# Substitutions in an antibody against a DUF1653 protein

A lysine ends the target sequence, offering a binder a positive charge, a long aliphatic stem and backbone groups for hydrogen bonding. It belongs to a site made mostly of strands on a DUF1653 domain-containing protein from unclassified Caudoviricetes. The binder is an antibody Fv. All structures and binding outcomes here are computational predictions, and none has been measured.

Target: MTNNPITTSRVLHYKPRNTNYRMLHHNVKIKSSDGSWELGCVYQDKDSGNIYTRPYSMFDIGNWEIVK

Starting design: VH: EVQLVESGPGLVQPSQSLSITCTVSGFSLTKDDVHWVRQSPGKGLEWLGVIWSKGYTNYNAAFISRLSITKDNSKSQVFFKMNSLQPNDTAVYYCDREDDKTYIIDYWGQGTLVTVSA VL: DVLMTQSPLSLPVSLGDQASISCRSSQTIVNDKGDNWLEWYLQKPGQSPKLLIYKASNRFYGVPDRFSGSGSGTDFTLKISRVEAEDLGVYYCFQDFSVPLTFGGGTKLEIK

Structure prediction before any mutation:
Amino acid sequence: MTNNPITTSRVLHYKPRNTNYRMLHHNVKIKSSDGSWELGCVYQDKDSGNIYTRPYSMFDIGNWEIVK
Amino acid sequence: EVQLVESGPGLVQPSQSLSITCTVSGFSLTKDDVHWVRQSPGKGLEWLGVIWSKGYTNYNAAFISRLSITKDNSKSQVFFKMNSLQPNDTAVYYCDREDDKTYIIDYWGQGTLVTVSA
Amino acid sequence: DVLMTQSPLSLPVSLGDQASISCRSSQTIVNDKGDNWLEWYLQKPGQSPKLLIYKASNRFYGVPDRFSGSGSGTDFTLKISRVEAEDLGVYYCFQDFSVPLTFGGGTKLEIK
């Protein structure tokens, strides 16, 4: 995911639930069950305050969009 | 009538810590975010970081090792602390409101001048 | 980091002139919905910056309609149709699309 604008974003939108997320940390190294590392992020639901993490590769354009 | 007012020490000795209090009114720290920005002759306007309504912070990487932003929602105060000041940290320091619905940084405090003596 | 480049650095005018200020970003600051995360601020002498234009083209509350913003992507312009004395000061563009958030170097609007 070189030069992916998500890696410097501040706010994402998840279309299915109409929810917004604040990007807490970028370029987090996430270790997969096969022992490999992927880059990802830590993000927070703006309403509930719940914190999530996932690799950047798991943000599909069908469901996710960058607000800013 | 959104207002932000910065209150700082004015003069700081080299290697000392800087503490600034931002007192806000006309909005709630439980809903809106507060950014910190400084202005100096050498570097112009620089974004330092943000404290989000739910209390998490994001810092400019250039400052992350010496910057801490905290807040007290019930007192409507945001606290800025920066360690190990040097003369090139002399600047006017601002706190700014980001509206939680529009995501626009729309209101700035008046600023407080911090001078780091040689 | 997104570099914000303003031109000119200084813009001398007579009252009543048109003024035009350019801001360019080193990479795109527009999202997929077409929102340009570009703000213009005016800092009058002795004051803090005040928001004029948000999302490239929208006037903030109380801003006279002689101010207009345009552009998209990486190339942005602020225009003042008839400069008044209260418009003098330093104009800054600002991007809030990519962390770290970054400002232009400023354009000083001053009397000839």
């Amino acid at each position: 995911m070189t030069n992916n604008p998500i890696t410097t974003s501040r706010v994402l939108h998840y279309k299915p639930r109409n929810t917004n997320y604040r990007m807490l940390h970028h370029n987090v190294k996430i270790k997969s069950s096969d022992g490999s590392w992927e880059l990802g992020c830590v993000y927070q639901d703006k309403d509930s305050g719940n914190i999530y993490t996932r690799p950047y590769s798991m943000f599909d354009i069908g469901n996710w969009e960058i607000v800013k | 009538e959104v207002q932000l007012v910065e209150s700082g020490p004015g003069l700081v000795q080299p290697s000392q810590s800087l503490s600034i209090t931002c007192t806000v009114s006309g909005f709630s720290l439980t809903k809106d975010d507060v950014h910190w920005v400084r202005q100096s002759p050498g570097k112009g306007l620089e974004w330092l970081g943000v404290i989000w309504s739910k209390g998490y912070t994001n810092y400019n990487a250039a400052f992350i090792s010496r910057l801490s932003i905290t807040k007290d929602n019930s007192k409507s105060q945001v606290f800025f602390k920066m360690n190990s000041l040097q003369p090139n940290d002399t600047a006017v320091y601002y706190c700014d409101r980001e509206d939680d619905k529009t995501y626009i940084i729309d209101y700035w405090g008046q600023g407080t001048l911090v001078t780091v003596s040689a | 980091d997104v570099l914000m480049t303003q031109s000119p650095l200084s813009l001398p005018v007579s009252l009543g002139d048109q003024a035009s200020i350019s801001c360019r970003s080193s990479q795109t600051i527009v999202n997929d919905k077409g929102d340009n995360w570009l703000e213009w601020y005016l800092q009058k002498p002795g004051q803090s910056p005040k928001l004029l234009i948000y999302k490239a083209s929208n006037r903030f509350y109380g801003v006279p309609d002689r101010f207009s913003g345009s552009g998209s992507g990486t190339d942005f312009t602020l225009k003042i149709s008839r400069v008044e004395a209260e418009d003098l000061g330093v104009y800054y563009c600002f991007q809030d699309f990519s962390v770290p958030l970054t400002f232009g170097g400023g354009t000083k609007l001053e009397i000839k």

Numbering is sequential along each chain and follows no antibody scheme. Binder residues are labelled heavy or light, and all others, such as that terminal Lys68, are the target's. Each mutant is made from and compared with the running best, initially the starting design.

## Heavy D33Y/Y103I

What happens with tyrosine in CDR-H1 and isoleucine in CDR-H3?

Result: The pair is predicted to be neutral and is not kept. Heavy Tyr33 replaces a salt bridge to target Arg22 with a hydrogen bond and packing. Heavy Ile103 still holds Lys68 but gives up Val11, Asn20, Lys46 and Val67. The separate effects of the substitutions cannot be read from this mutant.

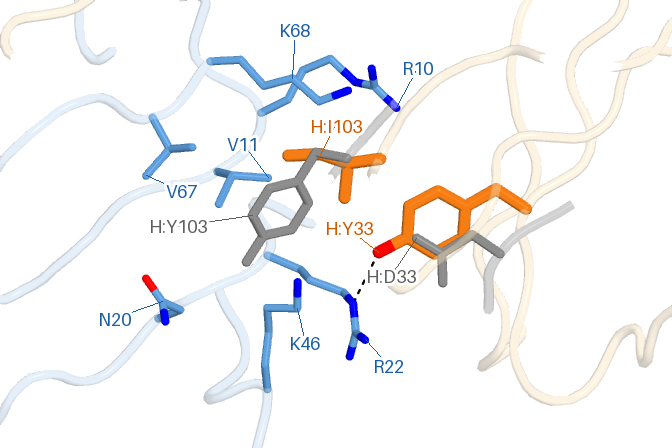
Heavy D33Y/Y103I near target Arg22, Lys46 and Lys68, with old side chains gray, new ones orange and target residues blue. Here and below, any dashes link polar atoms that lie close in one sampled model; the text follows the consensus of the predictions, so the two can differ.

## Light W37Y

How does a smaller aromatic ring fare in CDR-L1?

Result: Predicted binding is weaker. Light Trp37 lies against target Val67 and Lys68 and hydrogen-bonds to the Val67 backbone. The mutant cannot be placed reliably, but tyrosine plausibly fails to reproduce the indole's broad surface and the position of its hydrogen-bond donor.

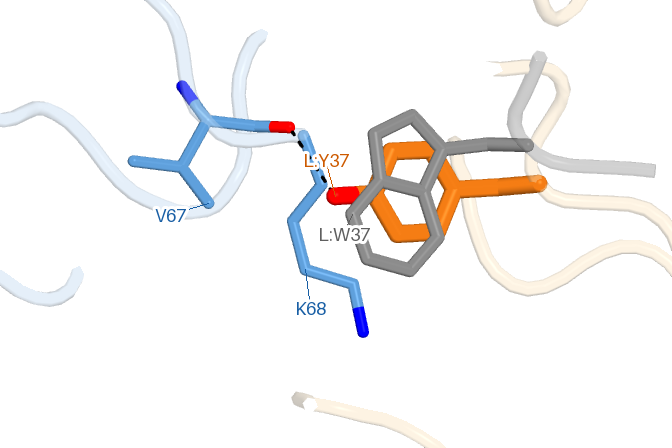
Light W37Y beside target Val67 and Lys68.

## Light K33E

What does reversing a charge in CDR-L1 do?

Result: Computed binding is about the same, and lysine stays. The salt bridge from light Lys33 to target Glu65 becomes a close approach between like charges, with some packing. This pairing probably contributes little, perhaps because water screens it.

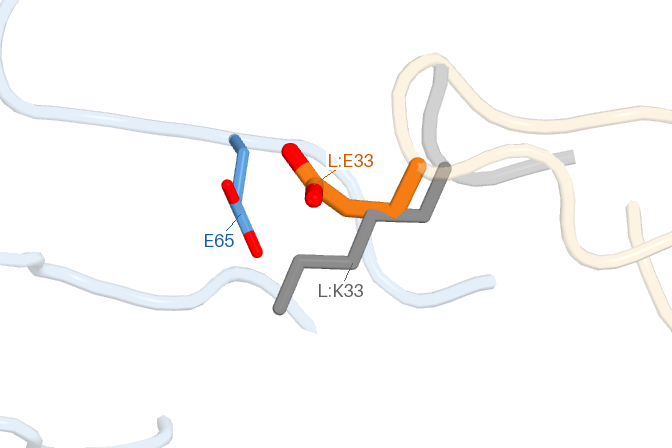
Light K33E beside target Glu65.

## Heavy Y103N / light D96K

What follows from asparagine in CDR-H3 together with lysine in CDR-L3?

Result: The mutant ranks far lower. In the running best, heavy Tyr103 spans target Val11, Lys46, Val67 and Lys68, while light Asp96 forms salt bridges with Arg10 and Lys68. No dependable structure emerges for the mutant. Lost ring packing and a positive charge facing basic residues are both plausible causes.

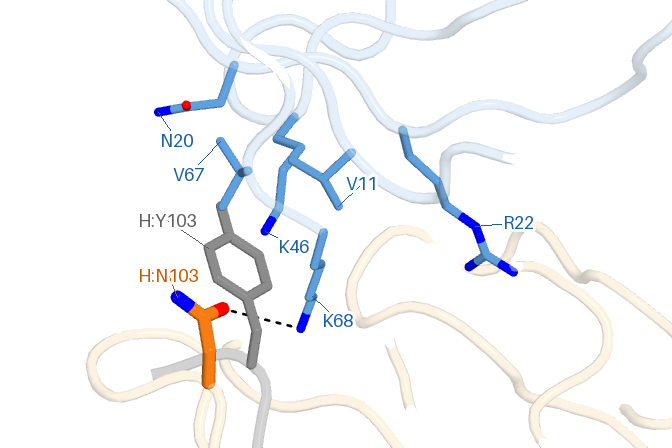
Heavy Y103N among target Val11, Asn20, Lys46, Val67 and Lys68.

## Heavy Y56F

Does removing a hydroxyl from CDR-H2 matter?

Result: The substitution is predicted to be neutral, so the running best stands. Heavy Phe56 rests on target Leu24, Gln44 and Ile51 just as tyrosine does, suggesting that the ring does the work here.

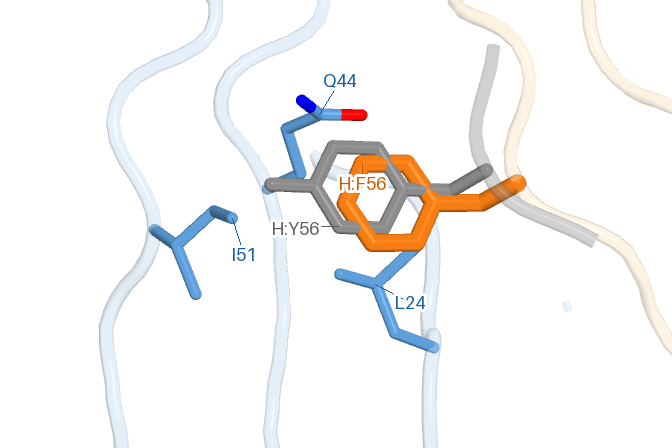
Heavy Y56F with target Leu24, Gln44 and Ile51.

## Light V99E

What is the effect of exchanging valine for glutamate in CDR-L3?

Result: Predicted binding is stronger, and this mutant becomes the running best. Light Val99 touches target Arg10 and shares a backbone hydrogen bond with Thr8. Glutamate loses that bond but keeps the packing and adds a salt bridge to Arg10, the likely source of the gain.

Other contacts shift too. Heavy Glu98 moves its salt bridge from Arg10 to Arg22, and light Asp96 gains a backbone hydrogen bond to Arg10. Heavy Asn58 releases Leu24, and heavy Tyr56 leaves Gln44.

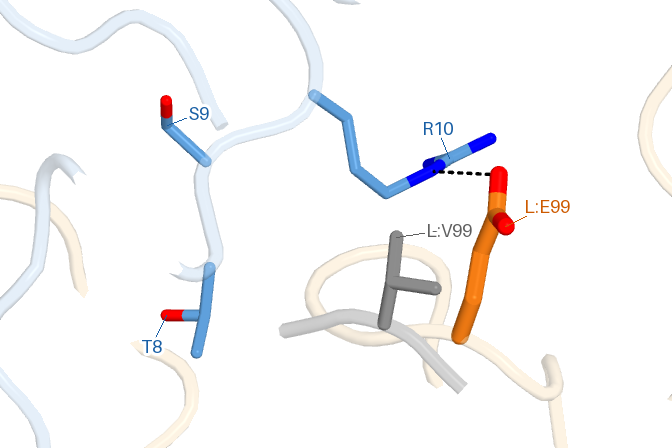
Light V99E with target Thr8, Ser9 and Arg10.

## Heavy D33E

How does a longer acid fare in CDR-H1?

Result: Computed binding goes down sharply. Heavy Glu33 keeps aspartate's salt bridge to target Arg22 and adds packing, while heavy Asp100 gains a backbone hydrogen bond to Lys46. These contacts do not explain the drop.

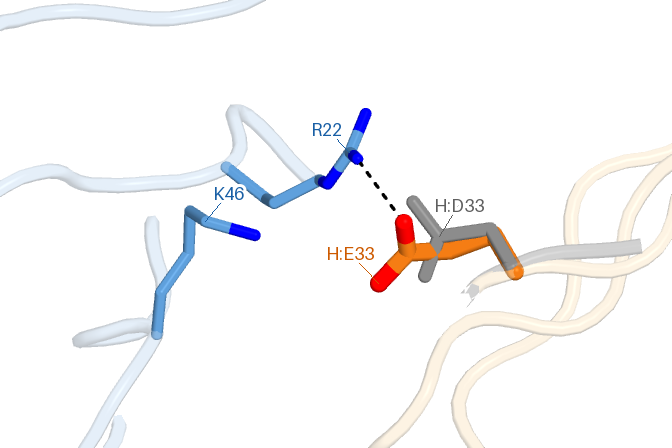
Heavy D33E near target Arg22 and Lys46.

## Light W37R

What happens when arginine replaces the CDR-L1 tryptophan?

Result: This is expected to hurt greatly. The indole that covers target Val67 and Lys68 is gone, and the mutant's placement is uncertain. Arginine may also be repelled by Lys68. Together with light W37Y, this suggests a specific preference for tryptophan.

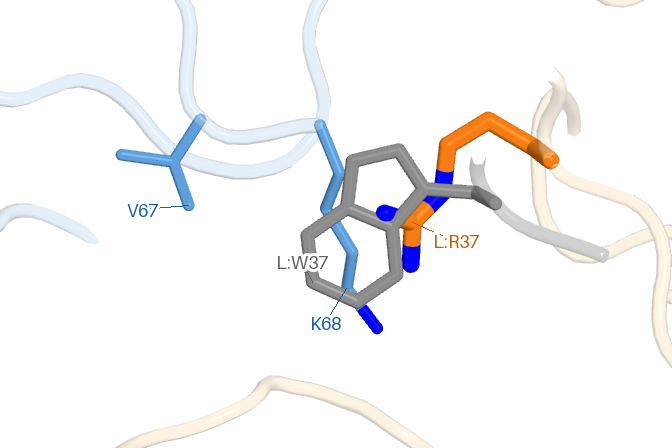
Light W37R beside target Val67 and Lys68.

## Heavy D33Y

What does the CDR-H1 tyrosine do as a single substitution?

Result: It is predicted to be strongly deleterious. It removes the charge that pairs heavy Asp33 with target Arg22, and the model is too uncertain to show new contacts. The earlier neutral mutant also carries heavy Y103I and lacks light V99E, so the effect appears to depend on the surrounding sequence.

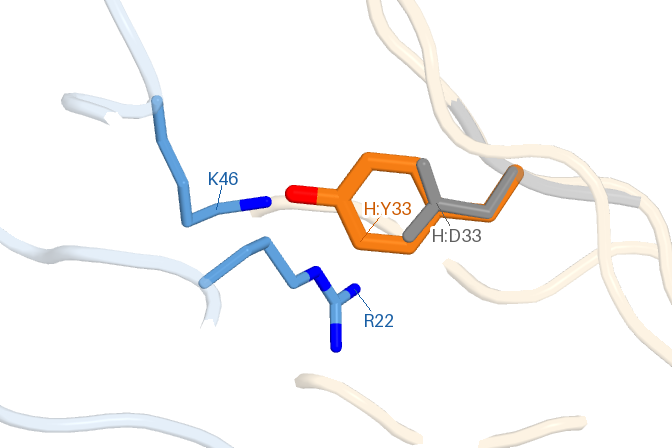
Heavy D33Y laid onto the earlier design's pose, near target Arg22 and Lys46.

## Heavy W52Q / light D96E

How do glutamine in CDR-H2 and glutamate in CDR-L3 perform together?

Result: The mutant ranks lower. Heavy Gln52 keeps tryptophan's contact with target Arg22 but loses Leu24. Light Glu96 preserves the salt bridges to Arg10 and Lys68, and Arg10 gains contacts with heavy Glu98 and light Leu101. Reduced hydrophobic packing or a poorer fit of the longer acid could be responsible.

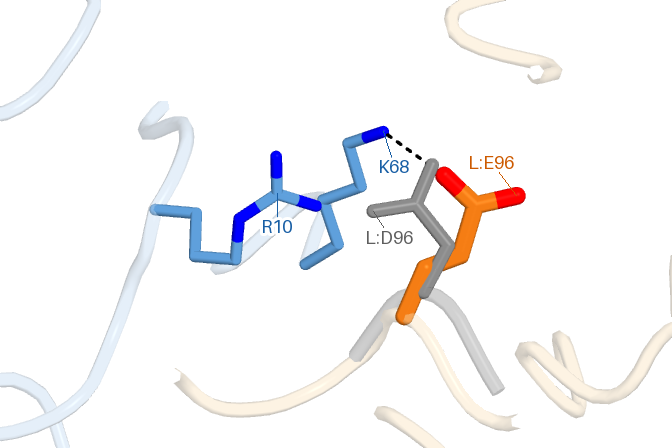
Light D96E with target Arg10 and Lys68.

## Heavy W52L/N58Q

What comes of placing leucine and glutamine in CDR-H2?

Result: Computed binding goes up, and both substitutions join light V99E in the running best. Heavy Leu52 stays against target Arg22 while giving up Leu24. Heavy Gln58 hydrogen-bonds to the Met23 backbone, where the shorter asparagine has no stable contact.

Elsewhere, heavy Tyr103 settles against Asn20, light Asp96 against Lys68, and light Asn31 bonds to the Ile66 backbone. The pair may let the whole Fv seat better, though neither substitution can be credited alone.

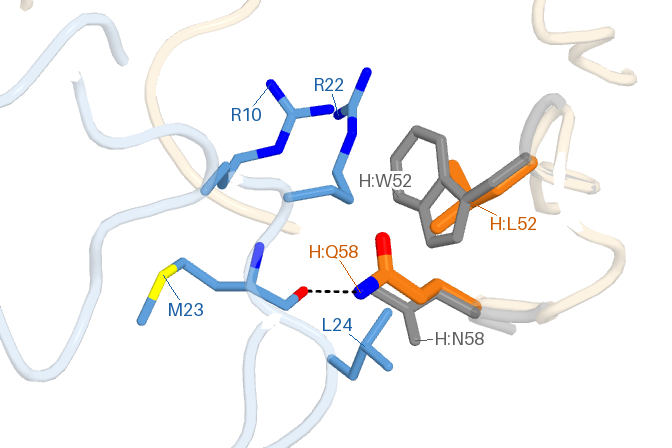
Heavy W52L/N58Q near target Arg22, Met23 and Leu24.

## Light S98D

What does another acid in CDR-L3 do?

Result: Predicted binding is essentially unchanged, and serine stays. Light Ser98 only grazes target Arg10, and aspartate merely brushes Thr8 and Arg10. An acid near an arginine seems to offer little unless it is positioned to pair with it.

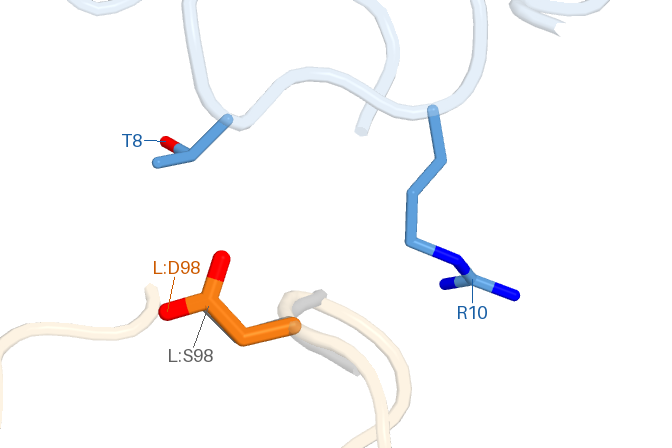
Light S98D near target Thr8 and Arg10.

## Heavy L52V/Y103R

How does the design respond to valine in CDR-H2 and arginine in CDR-H3?

Result: Predicted binding is much weaker. Heavy Val52 still touches target Arg22. Heavy Arg103 keeps the backbone hydrogen bond to Lys68 but loses most of tyrosine's packing and brings positive charge close to Arg22, Lys46 and Lys68. Heavy Tyr56 also loses Ile51. Repulsion is a reasonable explanation, although valine may share the cost.

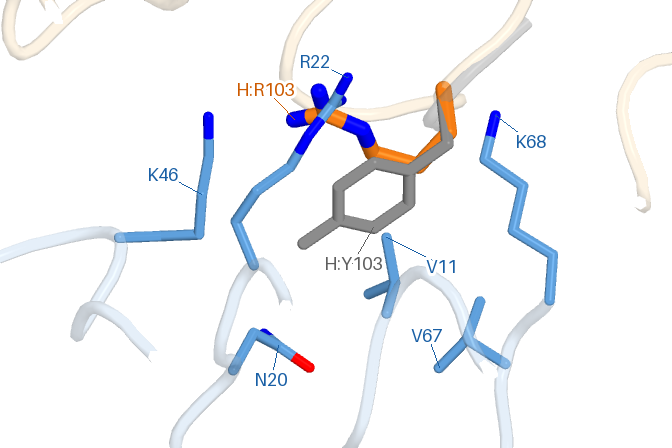
Heavy Y103R among target Arg22, Lys46 and Lys68.

## Heavy L52F/Y56F

What happens with phenylalanine at both of these CDR-H2 positions?

Result: The pair is expected to hurt. Heavy Phe52 touches target Leu24 as well as Arg22, and heavy Phe56 keeps tyrosine's contacts. However, salt bridges from heavy Asp33 to Lys46 and from heavy Glu98 to Arg22 disappear. Since heavy Y56F is neutral in the starting design, heavy L52F is the likelier cause, but it is not tested alone.

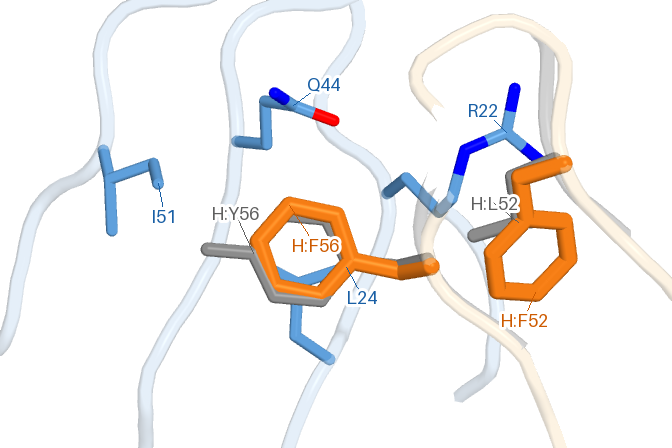
Heavy L52F/Y56F with target Arg22, Leu24, Gln44 and Ile51.

## Heavy Y56W / light E99F

How do tryptophan in CDR-H2 and phenylalanine in CDR-L3 fare?

Result: The mutant ranks far lower. Heavy Trp56 keeps target Leu24 and Ile51 but trades Gln44 for His25. Light Phe99 lies against Arg10 without glutamate's salt bridge, and light Asn31 loses its bond to Ile66. Losing the charge pair probably matters, given the light V99E result, though the larger heavy-chain ring may also contribute.

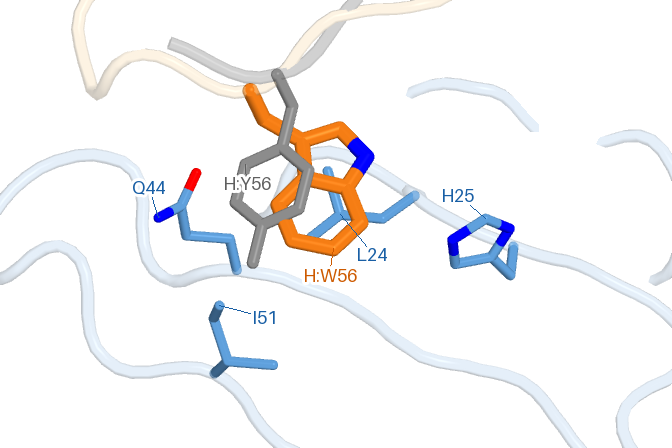
Heavy Y56W with target Leu24, His25, Gln44 and Ile51.

## Heavy Q58Y / light K33N

What is the effect of tyrosine in CDR-H2 combined with asparagine in CDR-L1?

Result: Computed binding goes down steeply. Heavy Tyr58 keeps the bond to the target Met23 backbone and adds packing and a hydrogen bond at Leu24. Light Asn33 hydrogen-bonds to Glu65, which lysine only touches in the running best. Meanwhile, heavy Tyr56 shifts from Ile51 to His25. That displacement may outweigh the new bonds, but the contacts give no firm explanation.

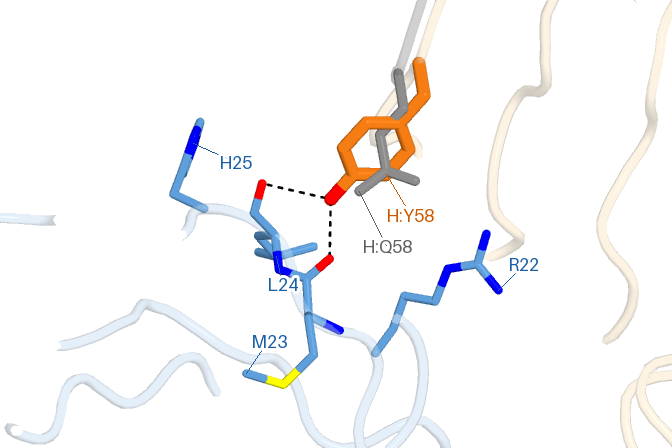
Heavy Q58Y near target Met23, Leu24 and His25.

## Light L101V

What does shortening a hydrophobic side chain in CDR-L3 do?

Result: It is predicted to be deleterious. Light Leu101 scarcely reaches target Arg10, whereas valine sits against it. Arg10 then loses its salt bridge with light Glu99 and its hydrogen bond with the light Asp96 backbone, and heavy Tyr103 loses packing against Asn20. The new contact appears to come at the expense of more useful polar ones.

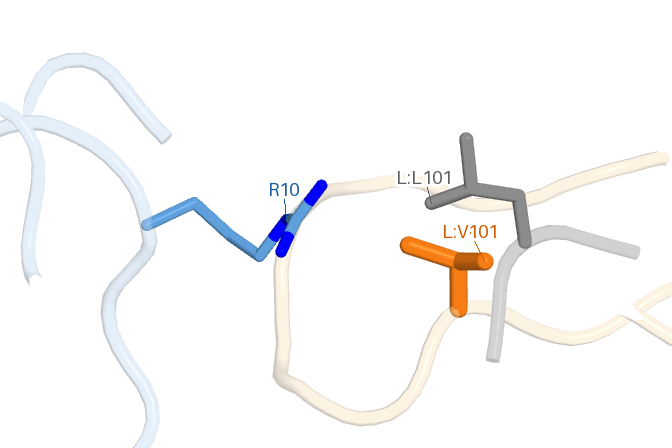
Light L101V beside target Arg10.

## Heavy W52L/N58Q / light V99E

The best design overall carries these three substitutions. It ranks far higher than the starting design, and its interface is predicted with moderate confidence.

Final design: VH: EVQLVESGPGLVQPSQSLSITCTVSGFSLTKDDVHWVRQSPGKGLEWLGVILSKGYTQYNAAFISRLSITKDNSKSQVFFKMNSLQPNDTAVYYCDREDDKTYIIDYWGQGTLVTVSA VL: DVLMTQSPLSLPVSLGDQASISCRSSQTIVNDKGDNWLEWYLQKPGQSPKLLIYKASNRFYGVPDRFSGSGSGTDFTLKISRVEAEDLGVYYCFQDFSEPLTFGGGTKLEIK

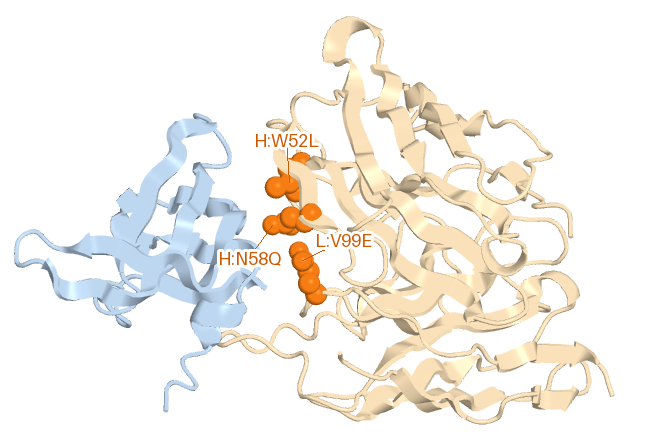
The final complex, with the target pale blue, the binder pale orange and the side chains of heavy W52L/N58Q and light V99E as orange spheres.

## What this target wants from a binder

The predictions favor well-placed acids facing the target's basic residues. Light Asp96 and light Glu99 pair with Arg10, heavy Asp33 with Arg22 and Lys46, and heavy Glu98 with Arg22. Light Asp96 and heavy Glu98 also engage Lys68. Charge alone seems insufficient, since glutamate at heavy 33 ranks far lower and aspartate at light 98 makes no clear difference.

Around these charges, the models favor tryptophan at light 37 over Val67 and Lys68, and tyrosine or phenylalanine at heavy 56 against Leu24 and Ile51. Leucine at heavy 52 is favored in combination with glutamine at heavy 58, which reaches the Met23 backbone. Heavy Tyr103 provides broad packing, although isoleucine is tolerated in one paired mutant.

The predictions argue against replacing light Trp37, changing heavy Asp33 alone or shortening light Leu101. Mutants that include a positive charge at heavy 103 or light 96 rank far lower, as do those that include tryptophan at heavy 56 or tyrosine at heavy 58, though each has a second substitution. Added contacts are not expected to help when they disturb the salt bridges around Arg10 and Arg22.